# Reading nanobody mutations at the surface of a YjgF family protein

A lone tyrosine sits on a helix among charged neighbours, the only aromatic residue in a site that also takes in several loops. It belongs to the target, a YjgF family protein from Bacillota annotated as a translation initiation inhibitor. The binder is a nanobody of 117 residues. All structures and binding outcomes here come from computation, not measurement.

Target sequence: MNIFLKIGDSVPRDDCISEIVQLGDFVYLSGQTGRGTTFHEQCVTACYRVIDVLKDLDLRIDHIVKFTVYLTDISLKDQFISVFKNFVEAPYPAMTIVEVSALENDAMIEIEGIGVNTLRHEKSMQSSNCSDCDDQPTH

Starting binder sequence: QWQLVESGGGLVQAGGSLRLSCTASGFTFRRADVGWYRQTAGNEREWVAFIFRSGTIVYADSVKGRFTISRDNAKNTVYLQMNSLKPEDTAVYYCAAEYNPRSPESWGQGTPVTVSS

The two are predicted to dock like this:
């Protein structure tokens, strides 16, 4: 057993998969499928599911640096982007969007991600009385 | 896998309130993600609200500010408090639950709601 893996508090989806894992500063998010009847609903719920799983490690969506998005119909990419824009601000994450023949539970969208937990660094900067801090809001 | 029963529907005047319940029997309800949906005759089901097992809540724009979803894990129940009801809210309301994100959702049989003007 790797004692250095940090996992979320959520019940595993099955016997062998965590929803989220952290090793060192690196975060790996399992794919989150959308919920709902329409593609729009699935985009909204998939994005919120990502946020929900990240809360297991006290992380925000801006801790994800790379997204991979799986669609069963790539022609719907711009609809996904129009929803996703509501969840992110600059600086924007990297992203790959691809079409696949099928997703679990007949989902139309699945979102996975790789992130970096910067919370320790963020707290250090907040508590520092640093005269060299020429900061933009990072939030 | 889960059996879900909706209740609390009925006839109410516009501006009124109703509280719907979705009660689950099965394994551990506290580990389920639960959504409310509604359907009018001849139309597809419309998503209304969702509550994740963590307590994260998402509402459709059409009901935000008027409807409140909540859960009581001790009673294996999720509630939908519907306030400021409009005739457009008339529908059959369904709950759907999911133990495992990779398994099909379980659905209730629905509870009808009629909002008269």

Numbering runs sequentially along each chain and follows no antibody scheme. At the start, the binder's CDR2 loop lies against target Tyr48, Arg49, Asp52 and Lys55, while framework Trp47 meets target Glu41 and Thr45. CDR1 reaches target Val11 and Arg49, and CDR3 reaches target residues including Arg35 and Glu104. Each round mutates the parent sequence, meaning the best binder design so far, and is compared with it.

## Round 1: E98D and R102S

How does the variant with E98D and R102S bind compared with the parent sequence?

Prediction: It binds about as well, and neither mutation is kept. In CDR3, Asp98 retains the salt bridge to target Arg35 and adds one to Arg49. Ser102 has no stable partner, whereas arginine reached target Gly31, Glu104 and Glu110. A gain may be offsetting a loss.

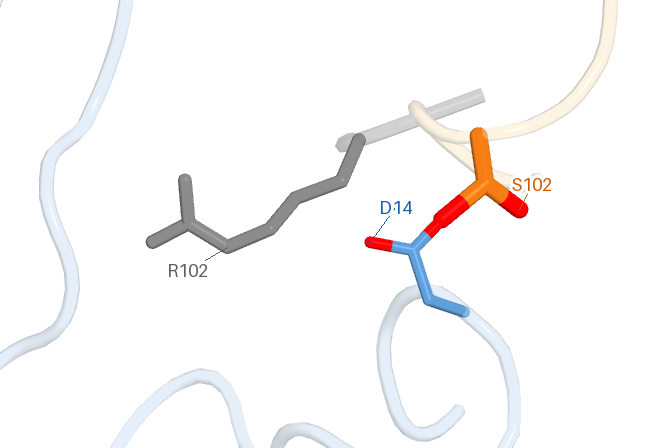
R102S near target Asp14, with the old binder overlaid on the new pose, the old side chain gray, the new one orange and target residues blue. Each close-up shows one of several predicted models, with close polar atoms joined by dashes; the description keeps to bonds found in a majority of the models.

## Round 2: T56S

If the binder carried T56S, would binding get stronger?

Prediction: No, it would stay about the same, so Thr56 remains. This CDR2 residue trades a hydrogen bond with target Lys55 for one with Asp52, suggesting that either small hydroxyl side chain suits this polar patch.

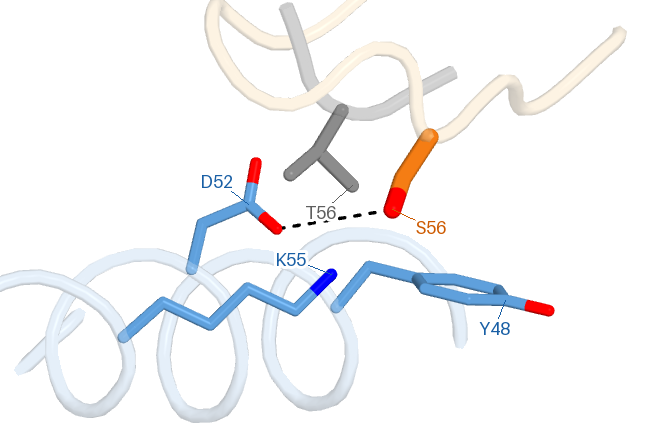
T56S beside target Tyr48, Asp52 and Lys55.

## Round 3: R102S

Will the target be bound less tightly after R102S alone?

Prediction: No, about equally tightly, and the parent sequence stands. Serine gives up the salt bridges to target Glu104 and Glu110 but hydrogen bonds to target Arg13. Contacts elsewhere, including a new salt bridge from binder Arg53 to target Asp56, may compensate.

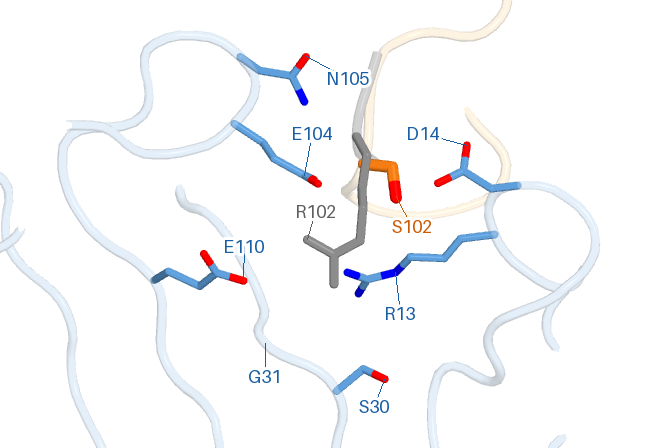
R102S among target Arg13, Gly31, Glu104 and Glu110.

## Round 4: R53Q

Would one anticipate weaker binding from R53Q?

Prediction: No, comparable binding is anticipated, and Arg53 stays. In the parent sequence this CDR2 arginine only grazes target Val11. Glutamine hydrogen bonds to target Ser10, apparently with little net benefit.

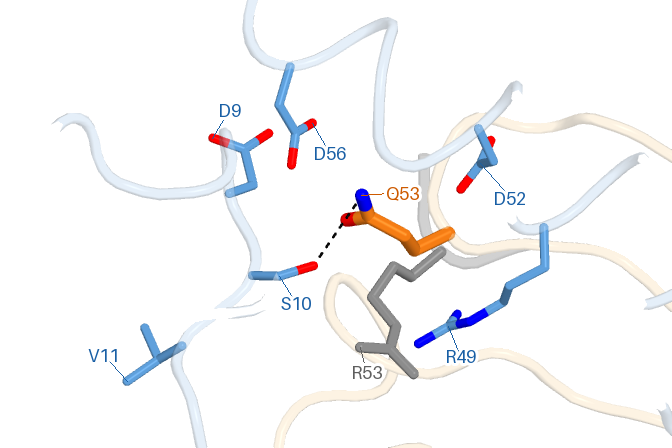
R53Q with target Ser10, Val11 and Asp56.

## Round 5: F52K and T56E

What is the verdict on F52K with T56E?

Prediction: Strongly detrimental, and both are dropped. In the parent's CDR2, Phe52 rests against target Tyr48, Arg49 and Asp52, and Thr56 hydrogen bonds to target Lys55. The variant cannot be placed reliably, so its contacts are unknown. Two new charges may fit this surface poorly, but neither mutation can be blamed separately.

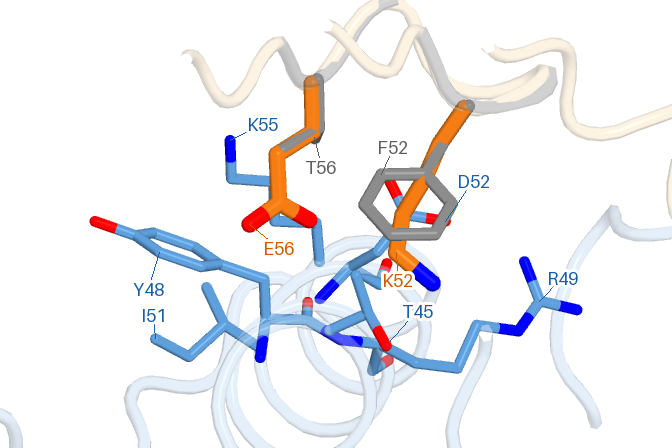
F52K and T56E overlaid on the earlier design's pose, near target Tyr48, Arg49, Asp52 and Lys55.

## Round 6: T56W

How does the T56W variant compare with the parent sequence?

Prediction: It binds more weakly and is set aside. Tryptophan spreads over target Tyr48, Ile51 and Lys55 but loses threonine's hydrogen bond to Lys55. The added surface seems a poor substitute for a small polar group.

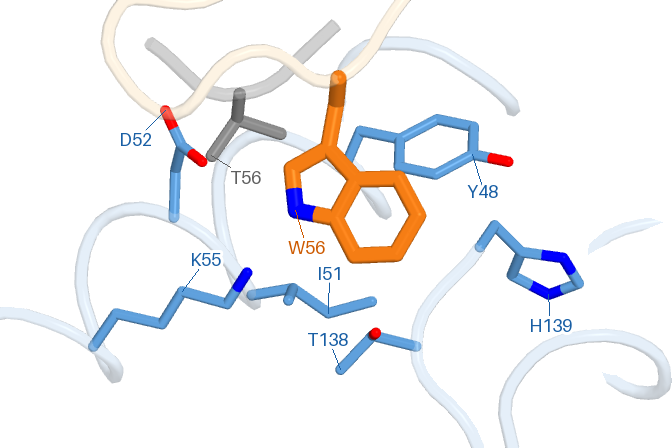
T56W beside target Tyr48, Ile51, Asp52 and Lys55.

## Round 7: S54G

If the binder carried S54G, would its hold on the target strengthen?

Prediction: Yes, it would, and S54G enters the parent sequence. Serine's hydrogen bond to target Asp52 gives way to backbone hydrogen bonds from binder Gly54, Gly55 and Thr56. Glycine allows unusual backbone angles, which may let CDR2 curl around the carboxylate. Binder Phe50 also gains contact with target Arg35.

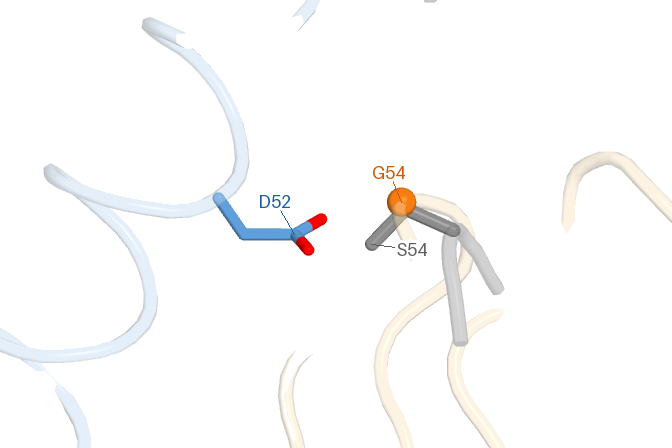
S54G beside target Asp52.

## Round 8: F52E

Would one anticipate the F52E variant to bind less well?

Prediction: Yes, much weaker binding is anticipated, so Phe52 stays. Glutamate forms salt bridges with target Arg35 and Arg49, but abandons the ring's contact with Tyr48 and brings negative charge close to Asp52. Binder Gly55 and Thr56 lose their backbone bonds to that aspartate. Repulsion and lost packing probably outweigh the new charge pairs.

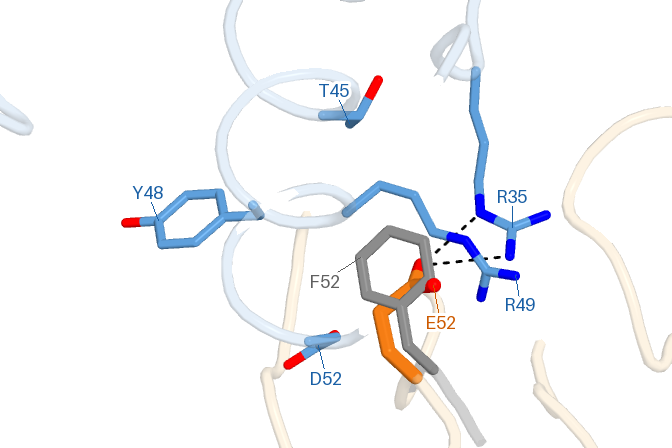
F52E among target Arg35, Tyr48, Arg49 and Asp52.

## Round 9: R102A

What is the verdict on R102A?

Prediction: Detrimental, and Arg102 is retained. In the current parent this arginine pairs with target Asp14, whereas alanine simply leans on target Arg13. Since serine is tolerated in round 3, lost polarity may matter more than lost charge, although the parents differ.

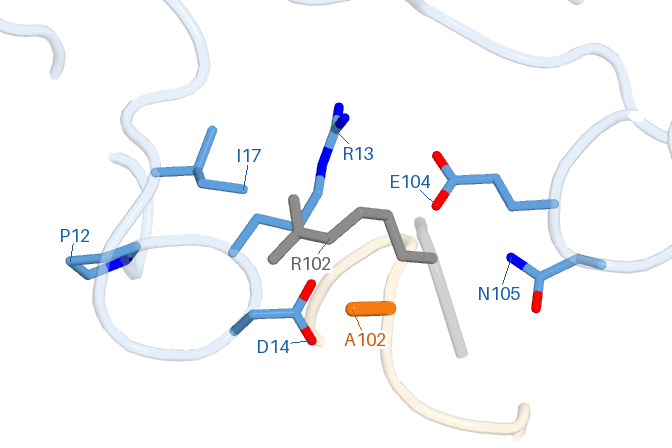
R102A near target Arg13, Asp14 and Glu104.

## Round 10: E98D

How does E98D alone change binding relative to the parent sequence?

Prediction: The variant binds more tightly, and E98D is carried forward. Both acids form salt bridges with target Arg35 and Arg49, so the shorter side chain may help by reseating CDR3. Binder Asn100 gains a hydrogen bond to target Asp15 and binder Pro101 meets target Gln32, though binder Arg102 loses its bridge to target Asp14.

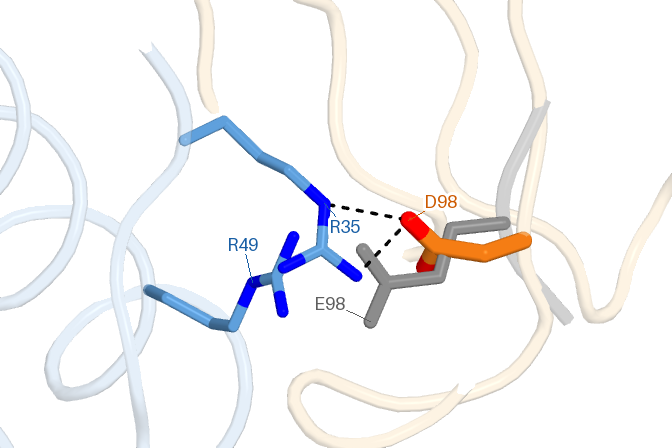
E98D with target Arg35 and Arg49.

## Round 11: P101I

If the binder carried P101I, would binding get stronger?

Prediction: No, it would weaken greatly, so Pro101 stays. Proline nestles against target Gln32, Thr33 and Arg49, with a backbone hydrogen bond to Thr33. Isoleucine touches target Glu19 and Arg49 instead, and its CDR3 neighbours lose bonds to target Asp15 and Glu19. Proline's rigid ring plausibly holds the loop in shape.

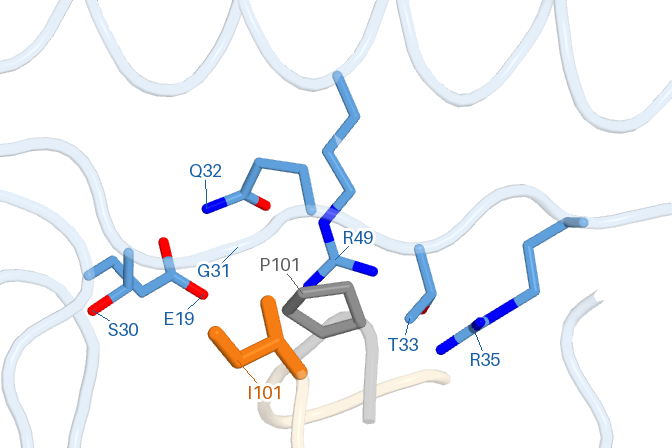
P101I among target Glu19, Gln32, Thr33 and Arg49.

## Round 12: T56M

Will the target be bound less tightly after T56M?

Prediction: Yes, far less tightly, and the mutation is discarded. Binder Thr56 now hydrogen bonds to target Asp52 and Lys55. Methionine lies against target Tyr48 and Ile51 without those bonds, and binder Gly55 also lets go of Asp52. Hydrophobic contact apparently cannot replace this polar network.

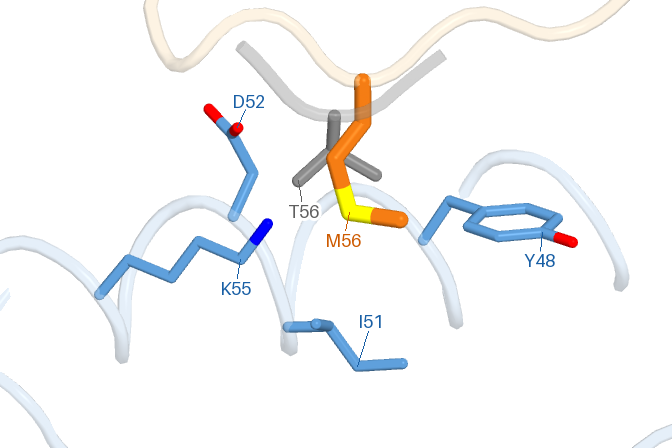
T56M beside target Tyr48, Ile51, Asp52 and Lys55.

## Round 13: R102Y

Would one anticipate poorer binding with R102Y?

Prediction: Yes, far poorer binding is anticipated, and the parent sequence stands. Here arginine forms a salt bridge with target Glu19 and also reaches Gly31, Glu104 and Asn105. Tyrosine finds no lasting contact, and binder Pro101 loses its packing against target Gln32 and Thr33. The bulky ring may dislodge CDR3.

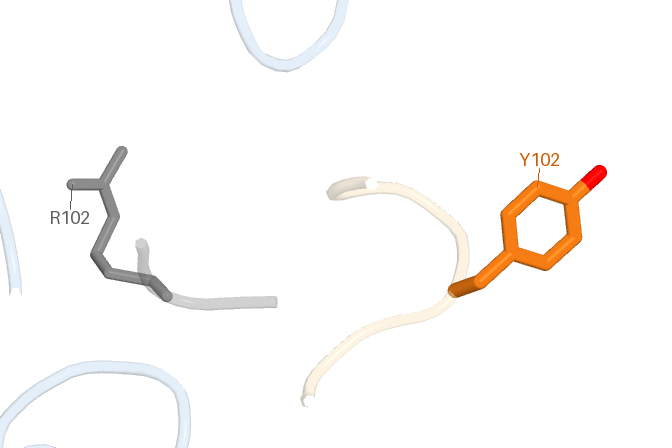
R102Y with the old binder overlaid on the new pose and no target residue near enough to draw.

## Round 14: F52Y and V58I

What is the verdict on F52Y with V58I?

Prediction: Strongly detrimental, and neither is kept. Binder Tyr52 preserves phenylalanine's contacts and adds a hydrogen bond to the backbone of target Thr45. Binder Ile58 touches Thr45 as well as valine's partner, target Tyr48. Elsewhere, contacts with target Glu41, Gln32 and Asn105 disappear. Extra CDR2 bulk may shift the binder, but each mutation's share is unknown.

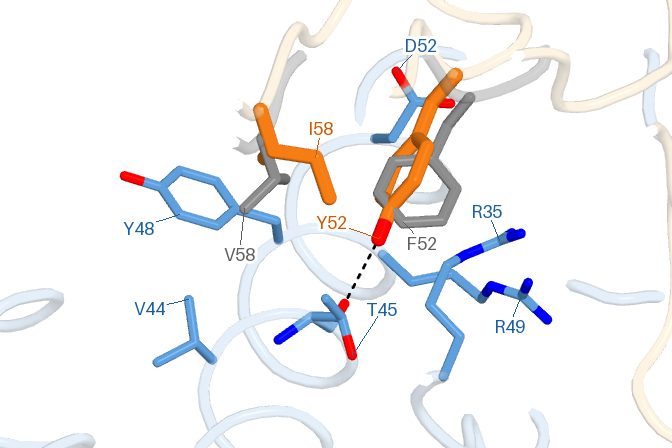
F52Y and V58I near target Thr45, Tyr48, Arg49 and Asp52.

## Round 15: R31F and V58A

How does the variant with R31F and V58A compare with the parent sequence?

Prediction: It binds more tightly, and both mutations are carried forward. In CDR1, Arg31 only brushes the target loop from Asp9 to Pro12, whereas phenylalanine settles onto its nonpolar Val11 and Pro12. Binder Ala58 keeps valine's contact with target Tyr48, while framework Tyr37, Glu44 and Arg45 gain contacts at target Gly36 and Thr37. Better hydrophobic matching and a closer approach may both contribute, as neither mutation is tested alone.

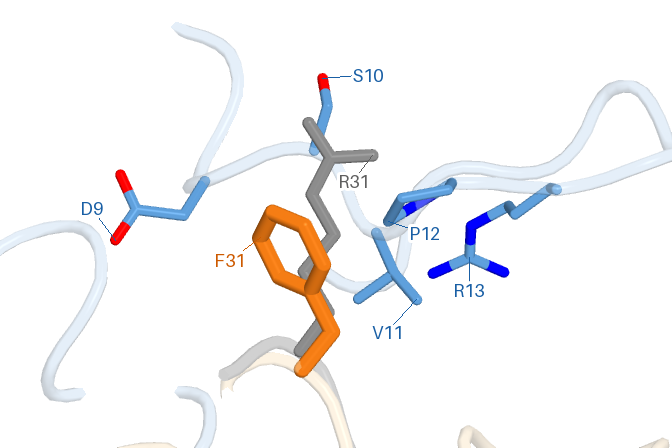
R31F beside the target stretch from Asp9 to Arg13.

## Round 16: T56Y

If the binder carried T56Y, would binding strengthen?

Prediction: No, it would weaken sharply, so Thr56 remains. Threonine touches target Tyr48 and hydrogen bonds to Asp52 and Lys55, while the variant yields no trustworthy bound arrangement. Tyrosine has a hydroxyl too, but its ring probably carries it too far out to serve.

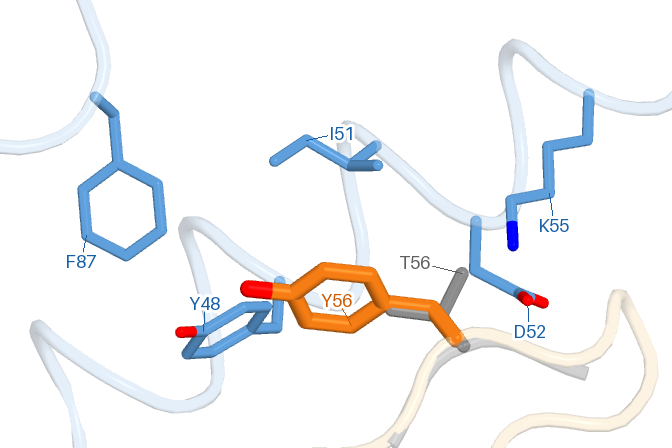
T56Y overlaid on the earlier design's pose, near target Tyr48, Asp52 and Lys55.

## Round 17: D33N and G54S

Will the target be bound less tightly after D33N and G54S?

Prediction: No, about equally tightly, and neither is adopted. In CDR1, Asn33 gives up a salt bridge to target Arg49 but removes a negative charge near target Asp52. Binder Ser54 keeps glycine's backbone bond to Asp52 and adds a hydrogen bond to target Asp56. These changes may make up for reversing round 7, though their effects cannot be separated.

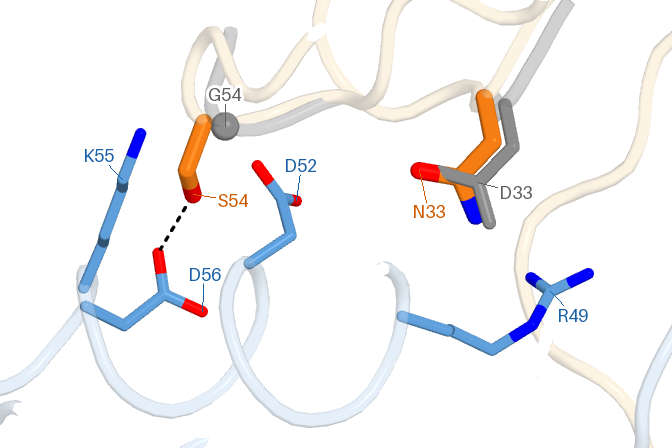
G54S and D33N with target Arg49, Asp52, Lys55 and Asp56.

## Round 18: D33A

Would one anticipate the D33A variant to bind less well?

Prediction: No, similar binding is anticipated, and Asp33 stays. Alanine scarcely reaches target Arg49, losing both aspartate's attraction to that residue and its repulsion from target Asp52. The two may roughly cancel.

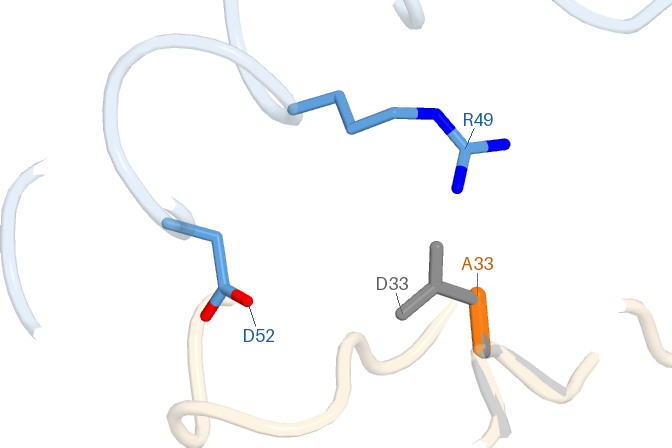
D33A beside target Arg49 and Asp52.

## What this target wants from a binder

The best design overall comes from round 15 and carries R31F, S54G, V58A and E98D. It is predicted to bind far better than the start, with a confidently modelled interface.

Final binder sequence: QWQLVESGGGLVQAGGSLRLSCTASGFTFRFADVGWYRQTAGNEREWVAFIFRGGTIAYADSVKGRFTISRDNAKNTVYLQMNSLKPEDTAVYYCAADYNPRSPESWGQGTPVTVSS

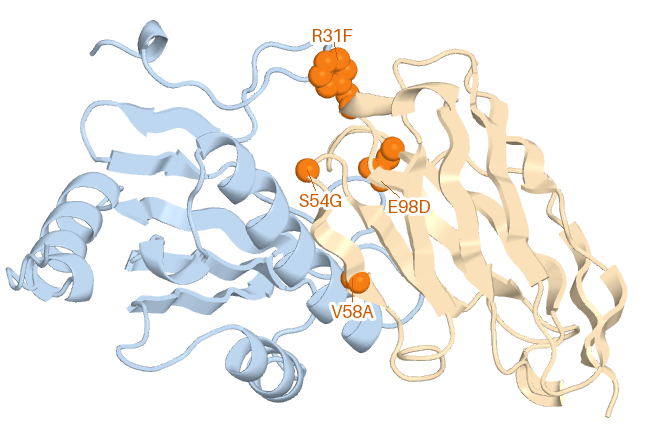
The final complex, with the target pale blue, the binder pale orange and side chains that differ from the start as orange spheres.

Along the helix, the predictions favor a compact CDR2: phenylalanine at binder position 52 against target Tyr48 and Arg49, glycine at 54 so that the backbone can engage target Asp52, and a small hydroxyl side chain at 56. Serine at 54 matches glycine when accompanied by D33N.

In CDR3, they favor aspartate at 98 facing target Arg35 and Arg49, proline at 101, and arginine at 102, where serine is also tolerated in the starting design. Phenylalanine at binder position 31, against target Val11 and Pro12, is favored together with alanine at 58. Binder positions 33 and 53 appear more forgiving.

The predictions argue against charge at binder position 52, large side chains at 56, isoleucine at 101, alanine or tyrosine at 102, and enlarging 52 and 58 together. In these models, an added contact seldom pays if it disturbs the hydrogen bonds around target Asp52 or the seating of CDR3.